# Substitutions in a minibinder for a DUF1877 protein

The target is a DUF1877 domain-containing protein from Actinomycetes.

Target sequence: MSVITTYVRLRPDELAELRGLLVESPAEALEYADDLRMDDRGMDSGKAWDGLRHLLAKLAPPVDVISGGEPLTAGAWSADAPRLLTAEQVTAAAHFLSGTPFTSLARHYDPAELTLANVYPEAIWDEDWALEYLEDSYGNLVALFQAAAAGNEPIILWKS

Starting binder sequence: VNASLKYRIREDLEQFMQNRLDAEERKRFRFLLYFFDYSDDEEDIEEILREFAELYREYRRRSQ

This is the structural model for those sequences.
């Protein structure tokens, strides 16, 4: 089973459009969000999300950028309901992320601990490439949050 | 997917995609290959193949 997390930054008018589509058709809303993602307004963290969540949690972030925010709707449009991080939460998160180099996360990287805690995806934590995979995804996440904060934009995220 | 077919799919994907992608896309492609090589469950492999297809779709949108 594969679970990935996708992020999209939105202007206020785009969020309003998305909310309207969600009332009418969750499938159309997902298409709208995915089009924005492909138009350089988003990123997908692949399978790195749980590893990053585990490491970030040790640093007491002001916002949970992996599993935080509020459900945008009661129903799921994929695996889970999309979640909204407000522009204020995004700004706070971006400030934290900008001051937190990956080396701060990497000092907490312990393959045995990740395996014992059943961090998804299980069994990759002994692989030589796993840390680099987290580092690459973290860099993309920071860049997305910085861009969103600069535009005073909220972010939606969802697992699929 | 048996091991022989998996190997052939892997080689075809690499041959087809690697030289088309920009630097960022190639990095994503490499991690997808790592996951592909690591996985031996047919359902996981099928999900990863859909991720390759998604990466190709993104490439096509960028290049047009």
């Amino acid at each position: 089973m594969s679970v990935i997390t996708t992020y999209v930054r939105l202007r206020p008018d785009e969020l309003a459009e998305l909310r309207g589509l969600l009332v009418e058709s969750p499938a159309e809303a997902l298409e709208y969000a995915d089009d924005l993602r492909m138009d350089d307004r988003g990123m997908d963290s692949g399978k790195a999300w749980d590893g990053l969540r585990h490491l970030l949690a040790k640093l007491a972030p002001p916002v949970d950028v992996i599993s935080g925010g509020e459900p945008l709707t009661a129903g799921a449009w994929s695996a889970d309901a999309p979640r909204l991080l407000t522009a204020e939460q995004v700004t706070a998160a971006a400030h934290f992320l900008s001051g937190t180099p990956f080396t701060s996360l990497a000092r907490h990287y312990d393959p045995a601990e990740l395996t014992l805690a059943n961090v998804y995806p299980e069994a990759i934590w002994d692989e030589d490439w796993a840390l680099e995979y987290l580092e690459d995804s973290y860099g993309n996440l920071v860049a997305l949050f910085q861009a969103a904060a600069a535009g005073n934009e909220p972010i939606i995220l969802w697992k699929s | 997917v048996n091991a022989s077919l998996k190997y052939r799919i892997r080689e075809d994907l690499e041959q087809f995609m690697q030289n088309r992608l920009d630097a960022e896309e190639r990095k994503r492609f490499r991690f997808l290959l790592y996951f592909f090589d690591y996985s031996d469950d047919e359902e996981d492999i099928e999900e990863i193949l859909r991720e390759f297809a998604e990466l190709y779709r993104e490439y096509r949108r960028r290049s047009q």

All structures and effects on binding here are computed, not measured, and reflect how a structure prediction judges the interface.

## 1. Y to L at position 38

Y38, on the binder's second helix, rests against target A123, I124 and E127 and hydrogen bonds to the backbone of A123. What happens with Y to L at position 38?

The modelled interface improves greatly, and this variant becomes the parent sequence for the next round. L38 lets go of A123 but still lies against I124 and E127. A compact aliphatic side chain probably fits this loop better than a ring, even at the price of a hydrogen bond.

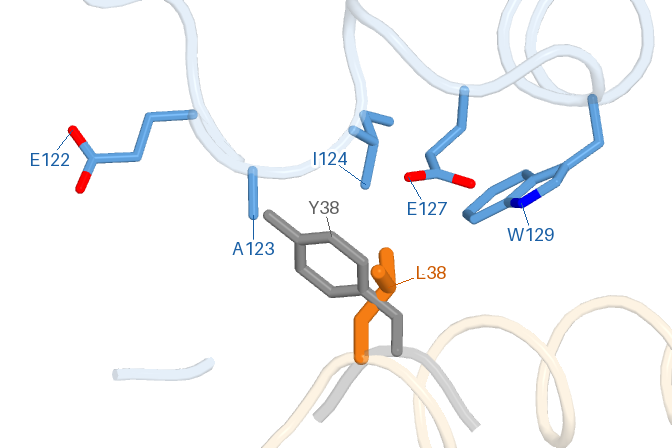
Y to L at position 38 beside target A123, I124 and E127, with the old side chain gray, the new one orange and target residues blue. Dashes in these pictures mark polar contacts in a single prediction; only those that persist from model to model count as bonds in the text.

## 2. E to R at position 24

Earlier in that helix, binder E24 sits near another acid, target D136. How does a charge reversal, E to R at position 24, fare?

It is predicted to boost binding and joins the parent sequence. R24 finds no lasting partner, so the gain likely comes from removing the repulsion between acids.

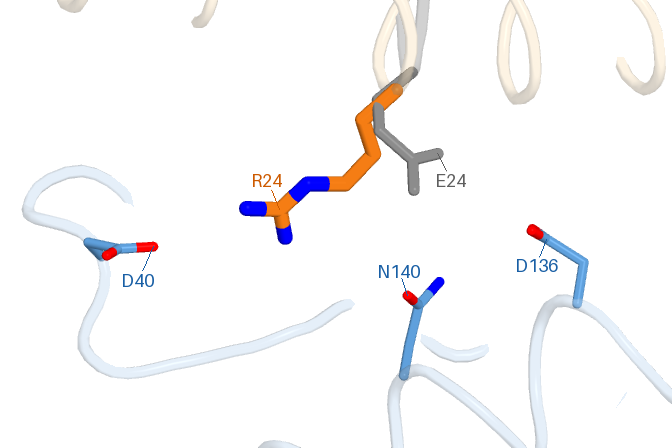
E to R at position 24, with target D40, D136 and N140.

## 3. E to I at position 51

E51, on the binder's third helix, forms a salt bridge with target K47. What follows from making it hydrophobic, with E to I at position 51?

The variant comes out far behind in the prediction and is dropped. I51 holds no stable contact. Elsewhere, binder E47 loses its hydrogen bond to target S2, and binder R61 its salt bridge to target D35. The charge pair at position 51 may therefore help to seat the whole helix.

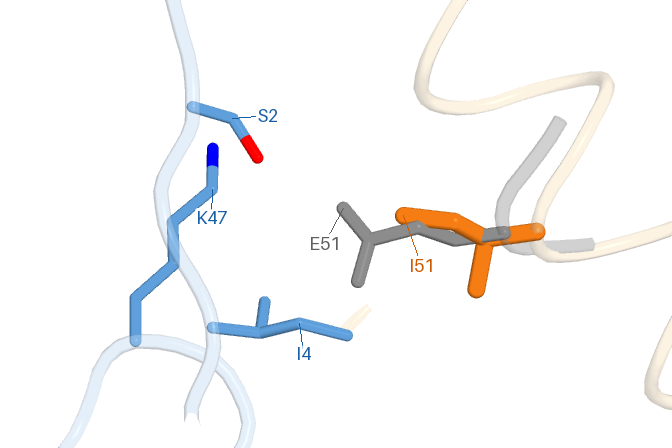
E to I at position 51, with target S2, I4 and K47.

## 4. Y to D at position 34

Binder Y34 leans on target W129. What does trading the ring for a small acid, Y to D at position 34, do?

Predicted binding is about the same, and the parent sequence keeps Y34. The aspartate still touches W129, which suggests that this contact does not depend on an aromatic ring.

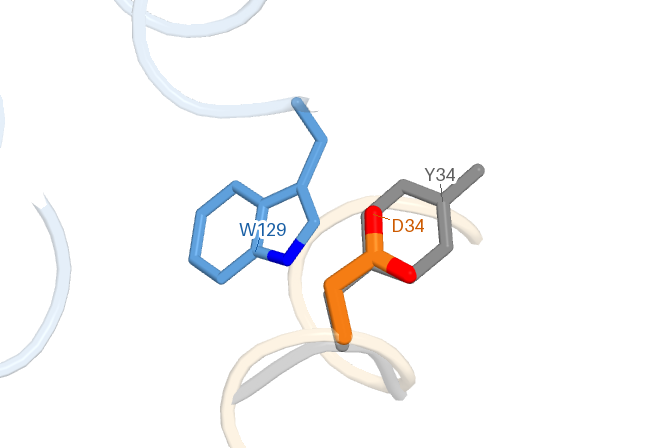
Y to D at position 34, next to target W129.

## 5. Positions 12, 39 and 58

Binder D12, in the first helix, and S39, in a loop, have no regular target partner, while E58 pairs with target R37 and lies against M38. What comes of D to I at position 12, S to A at position 39 and E to L at position 58?

The set is computed to be roughly neutral and is not kept. L58 retains the contact with M38 but gives up the salt bridge. That bridge may be dispensable, unless the other substitutions mask its loss.

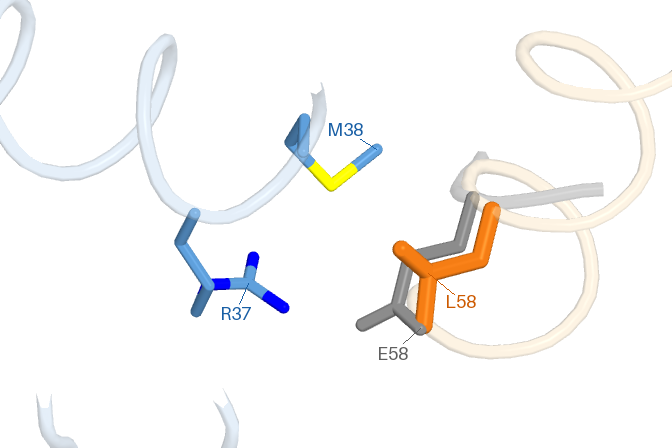
E to L at position 58, with target R37 and M38.

## 6. F to I at position 31

Binder F31 lies across E132, Y133 and D136 on a target helix. How does exchanging one hydrophobic residue for another, F to I at position 31, turn out?

The modelled interface deteriorates sharply, so F31 stays. The binder can no longer be placed reliably, leaving no new contacts to read. A shorter, branched side chain plausibly cannot cover the surface that the flat ring does.

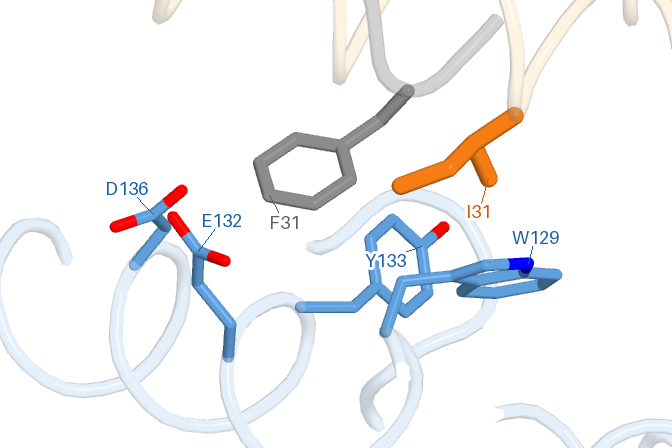
F to I at position 31, with target W129, E132, Y133 and D136.

## 7. Positions 30, 47 and 61

Binder R30 only grazes target E132. Binder E47 touches target M1 and S2, hydrogen bonding to the S2 backbone, and binder R61 bridges to target D35 and D39 while resting on M38. What about R to K at position 30, E to D at position 47 and R to H at position 61?

Together they are computed to be favorable, and all three enter the parent sequence. K30 makes a salt bridge with E132, D47 keeps its hold on S2, and H61 sits against M38, hydrogen bonding to its backbone and to D39. These shorter side chains may meet their polar partners more neatly, though none can be credited alone.

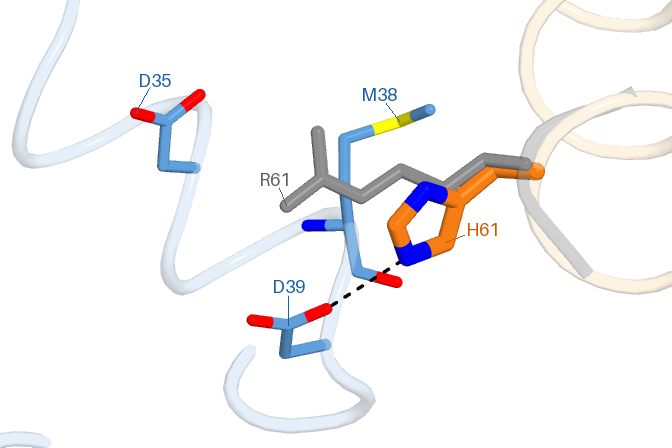
R to H at position 61, with target D35, M38 and D39.

## 8. Positions 38, 51 and 57

Binder L38 touches target I124 and E127, and binder E51 pairs with target K47 near D44. Binder R57 pairs with target D34, beside R37 and M38. Where do L to F at position 38, E to R at position 51 and R to E at position 57 lead?

They are expected to hurt binding badly and are discarded. F38 adds contacts with target A123 and W129, and R51 pairs with D44, but E57 merely brushes M38 and binder D47 leaves target S2. Losing the original salt bridges may shift the third helix, and the first round suggests that a ring at position 38 could also cost something.

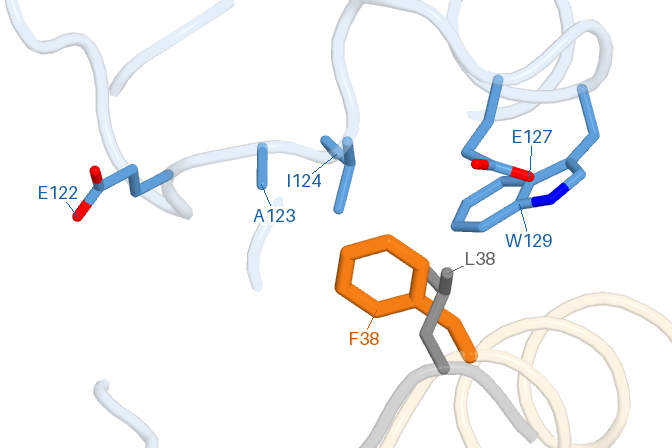
L to F at position 38, with target A123, I124, E127 and W129.

## 9. Positions 28, 35 and 58

Binder F35 nestles among target K47, P121, I124, W129 and Y133, while binder R28 and E58 pair with target D44 and R37, respectively. What is the effect of R to N at position 28, F to W at position 35 and E to H at position 58?

This combination is predicted to diminish binding greatly, so the parent sequence stands. N28 and H58 have no settled contacts. W35 keeps the same neighbors, but binder L38 parts from target I124 and binder D47 from target S2. The larger ring may wedge the surfaces apart, although the missing salt bridges could matter too.

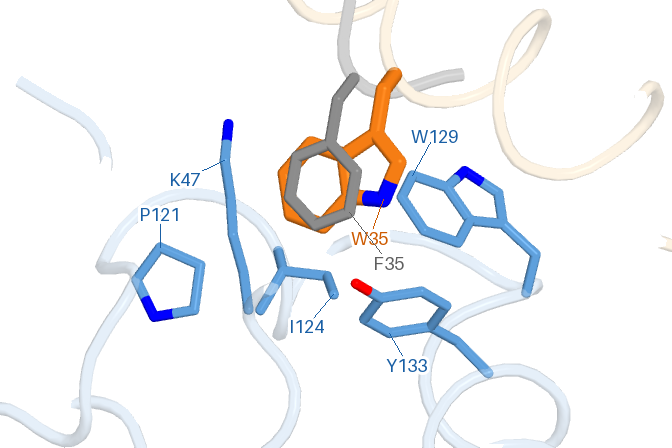
F to W at position 35, among target K47, P121, I124, W129 and Y133.

## 10. Positions 2, 27 and 58

Binder N2 is a loop residue without a target partner, K27 forms a salt bridge with target D136, and binder E58 meets target R37 and M38. How do N to I at position 2, K to N at position 27 and E to L at position 58 compare?

They come out behind in the prediction and are set aside. I2 stays free, N27 hydrogen bonds to D136, and L58 touches only M38. Binder R24 gains a salt bridge to target D40, while binder L38 loses target I124. Since L58 was tolerated in round 5, the lost charge at position 27 is the likelier cause.

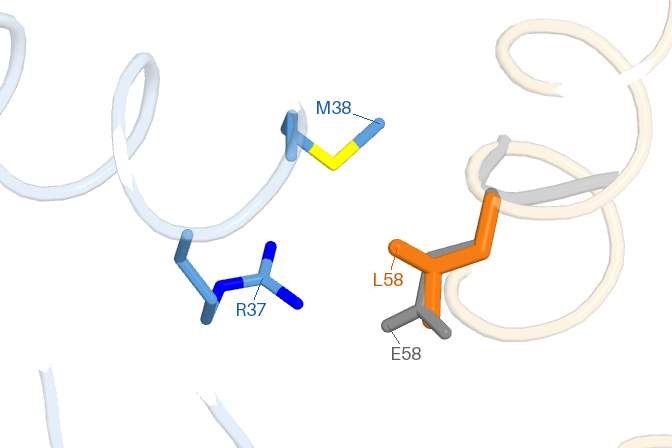
E to L at position 58, alongside target R37 and M38.

## 11. Positions 35, 38 and 43

Binder F35 and L38 both contact target I124, and binder E43 rests on target M1. What results from F to R at position 35, L to Q at position 38 and E to D at position 43?

The set is computed to be highly unfavorable and is rejected. No dependable arrangement of the complex emerges. Charged and polar groups probably suit the largely hydrophobic patch around I124 poorly.

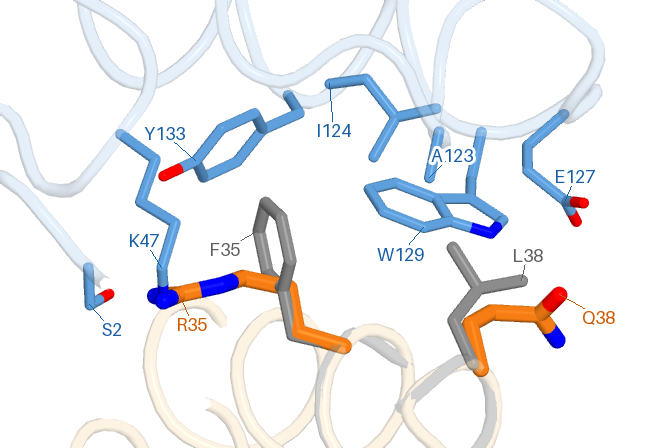
F to R at position 35 and L to Q at position 38, laid onto the parent's pose near target K47, I124, E127 and W129.

## 12. Positions 34, 35 and 43

Binder Y34 and F35 share target W129 as a neighbor, and binder E43 touches target M1. What if we make Y to M at position 34, F to D at position 35 and E to I at position 43?

The modelled interface deteriorates severely, and none is retained. The binder's position becomes uncertain. Position 34 has already tolerated losing its ring, so suspicion falls mainly on placing an acid in the hydrophobic pocket that F35 fills.

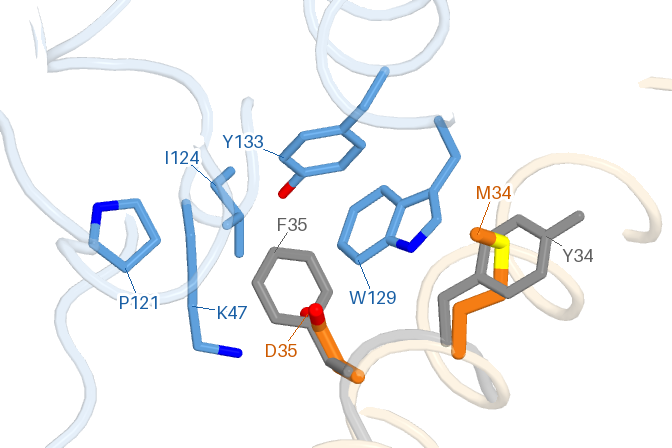
F to D at position 35 and Y to M at position 34, overlaid on the parent's pose with target P121, I124, W129 and Y133.

## 13. Positions 43, 61 and 62

Binder E43 touches target M1, binder H61 hydrogen bonds to target D39 and the M38 backbone, and binder R62 has no fixed partner. What do E to Y at position 43, H to I at position 61 and R to N at position 62 bring?

They are expected to hurt binding, so the parent sequence is unchanged. Neither Y43 nor N62 engages the target, and I61 touches M38 without hydrogen bonding. Binder L38 and R57 also slip from target I124 and M38, respectively, though binder E51 gains a hydrogen bond to target S2. Losing the histidine's polar contacts is one plausible cause.

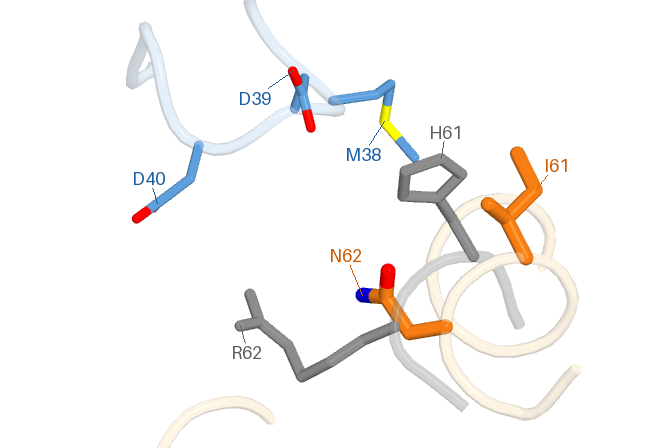
H to I at position 61 and R to N at position 62, with target M38, D39 and D40.

## 14. S to V at position 63

Binder S63, at the end of the third helix, makes no sustained target contact. Does S to V at position 63 matter?

The two come out about level in the prediction, and S63 remains. Valine finds no partner either, which likely explains the indifference.

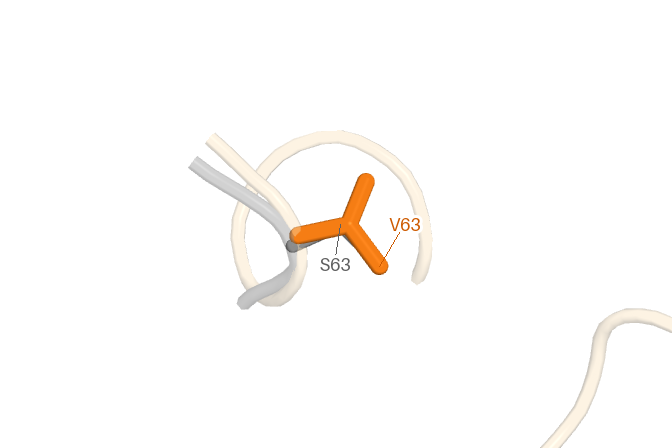
S to V at position 63, with no target residue near enough to draw.

## 15. F to Y at position 35

Binder F35 is surrounded by target K47, P121, I124, W129 and Y133. What does adding a hydroxyl, F to Y at position 35, do there?

It is predicted to diminish binding drastically, and phenylalanine is kept. The prediction cannot settle on a placement for the binder. The pocket seems to lack either room for the hydroxyl or a hydrogen bond partner to satisfy it.

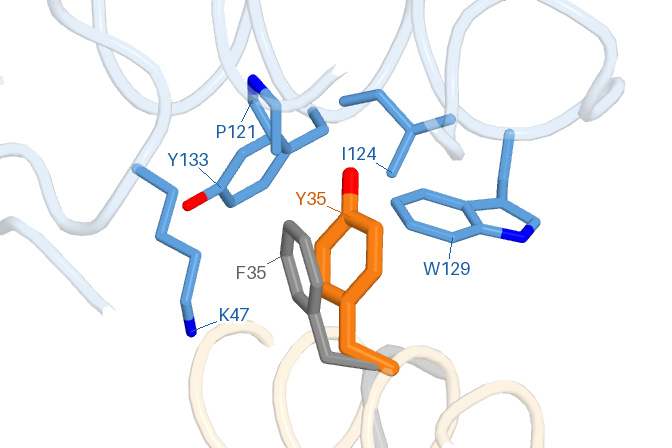
F to Y at position 35, laid onto the parent's pose among target K47, P121, I124, W129 and Y133.

## 16. Positions 31, 34 and 61

Binder F31 covers target E132, Y133 and D136, binder Y34 touches target W129, and binder H61 bonds to target M38 and D39. How do F to Y at position 31, Y to W at position 34 and H to D at position 61 fare?

They fall far behind in the prediction and are not adopted. Y31 adds a contact with W129 and hydrogen bonds to E132 and D136, W34 stays on W129, and D61 touches M38 but loses the hydrogen bonds. These contacts do not readily explain so large a drop. Burying a hydroxyl, or placing an acid near D39, may contribute.

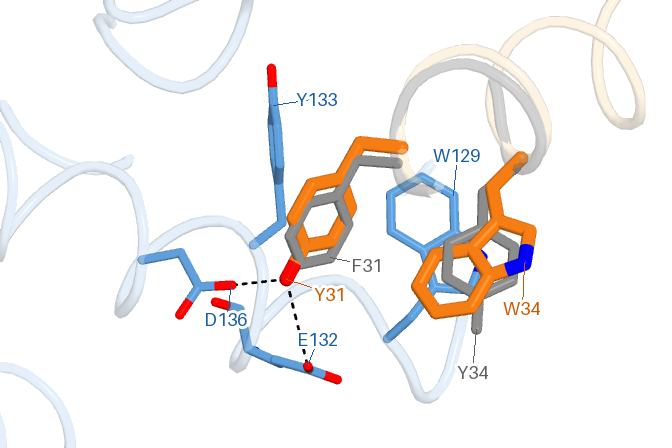
F to Y at position 31 and Y to W at position 34, with target W129, E132, Y133 and D136.

## 17. Positions 27, 35 and 38

Binder K27 pairs with target D136, while binder F35 and L38 cover the patch around target I124. What happens with K to A at position 27, F to L at position 35 and L to F at position 38?

The variant is computed to be strongly unfavorable and is left behind. Its placement is too uncertain to show contacts. In line with earlier rounds, the ring and the leucine are probably not interchangeable, and removing the lysine may add to the loss.

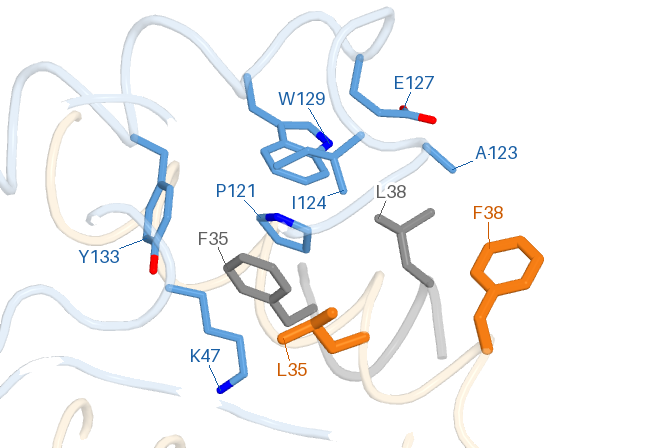
F to L at position 35 and L to F at position 38, overlaid on the parent's pose with target P121, I124, E127, W129 and Y133.

## What this target wants from a binder

The best design is the one from round 7, carrying R24, K30, L38, D47 and H61. Its interface is confidently modelled and comes out far ahead of the start in the prediction.

Final binder sequence: VNASLKYRIREDLEQFMQNRLDARERKRFKFLLYFFDLSDDEEDIEDILREFAELYREYRHRSQ

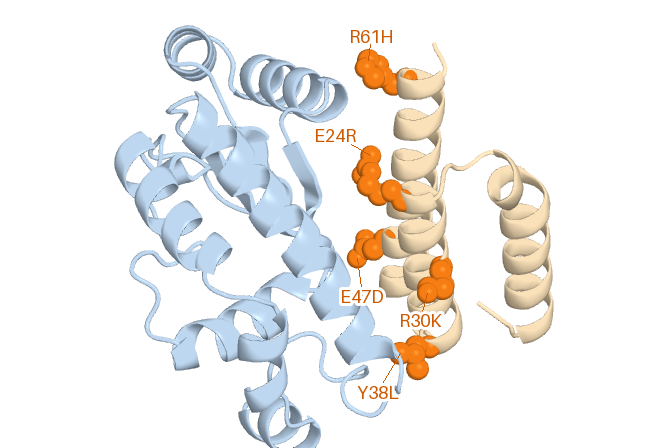
The final complex, with the target pale blue, the binder pale orange and side chains that differ from the start as orange spheres.

The predictions favor a hydrophobic core on the binder's second helix: F31 against the target helix bearing Y133, F35 in the pocket lined by target I124 and W129, and a compact L38 on the adjoining target loop. Binder position 34 can do without its ring.

Around that core they favor complementary charges. Binder K27, R28 and K30 meet target D136, D44 and E132, respectively, and arginine is preferred to glutamate at position 24. On the third helix, the best supported pairing is binder E51 with target K47. Binder R57 pairs with target D34, and binder D47 and H61 supply hydrogen bonds, though these positions were only changed in groups. Position 63, and perhaps 58, offers some freedom.

The predictions argue against isoleucine at position 31, removing the acid at position 51, restoring a ring at position 38, and replacing F35, even with something as similar as tyrosine.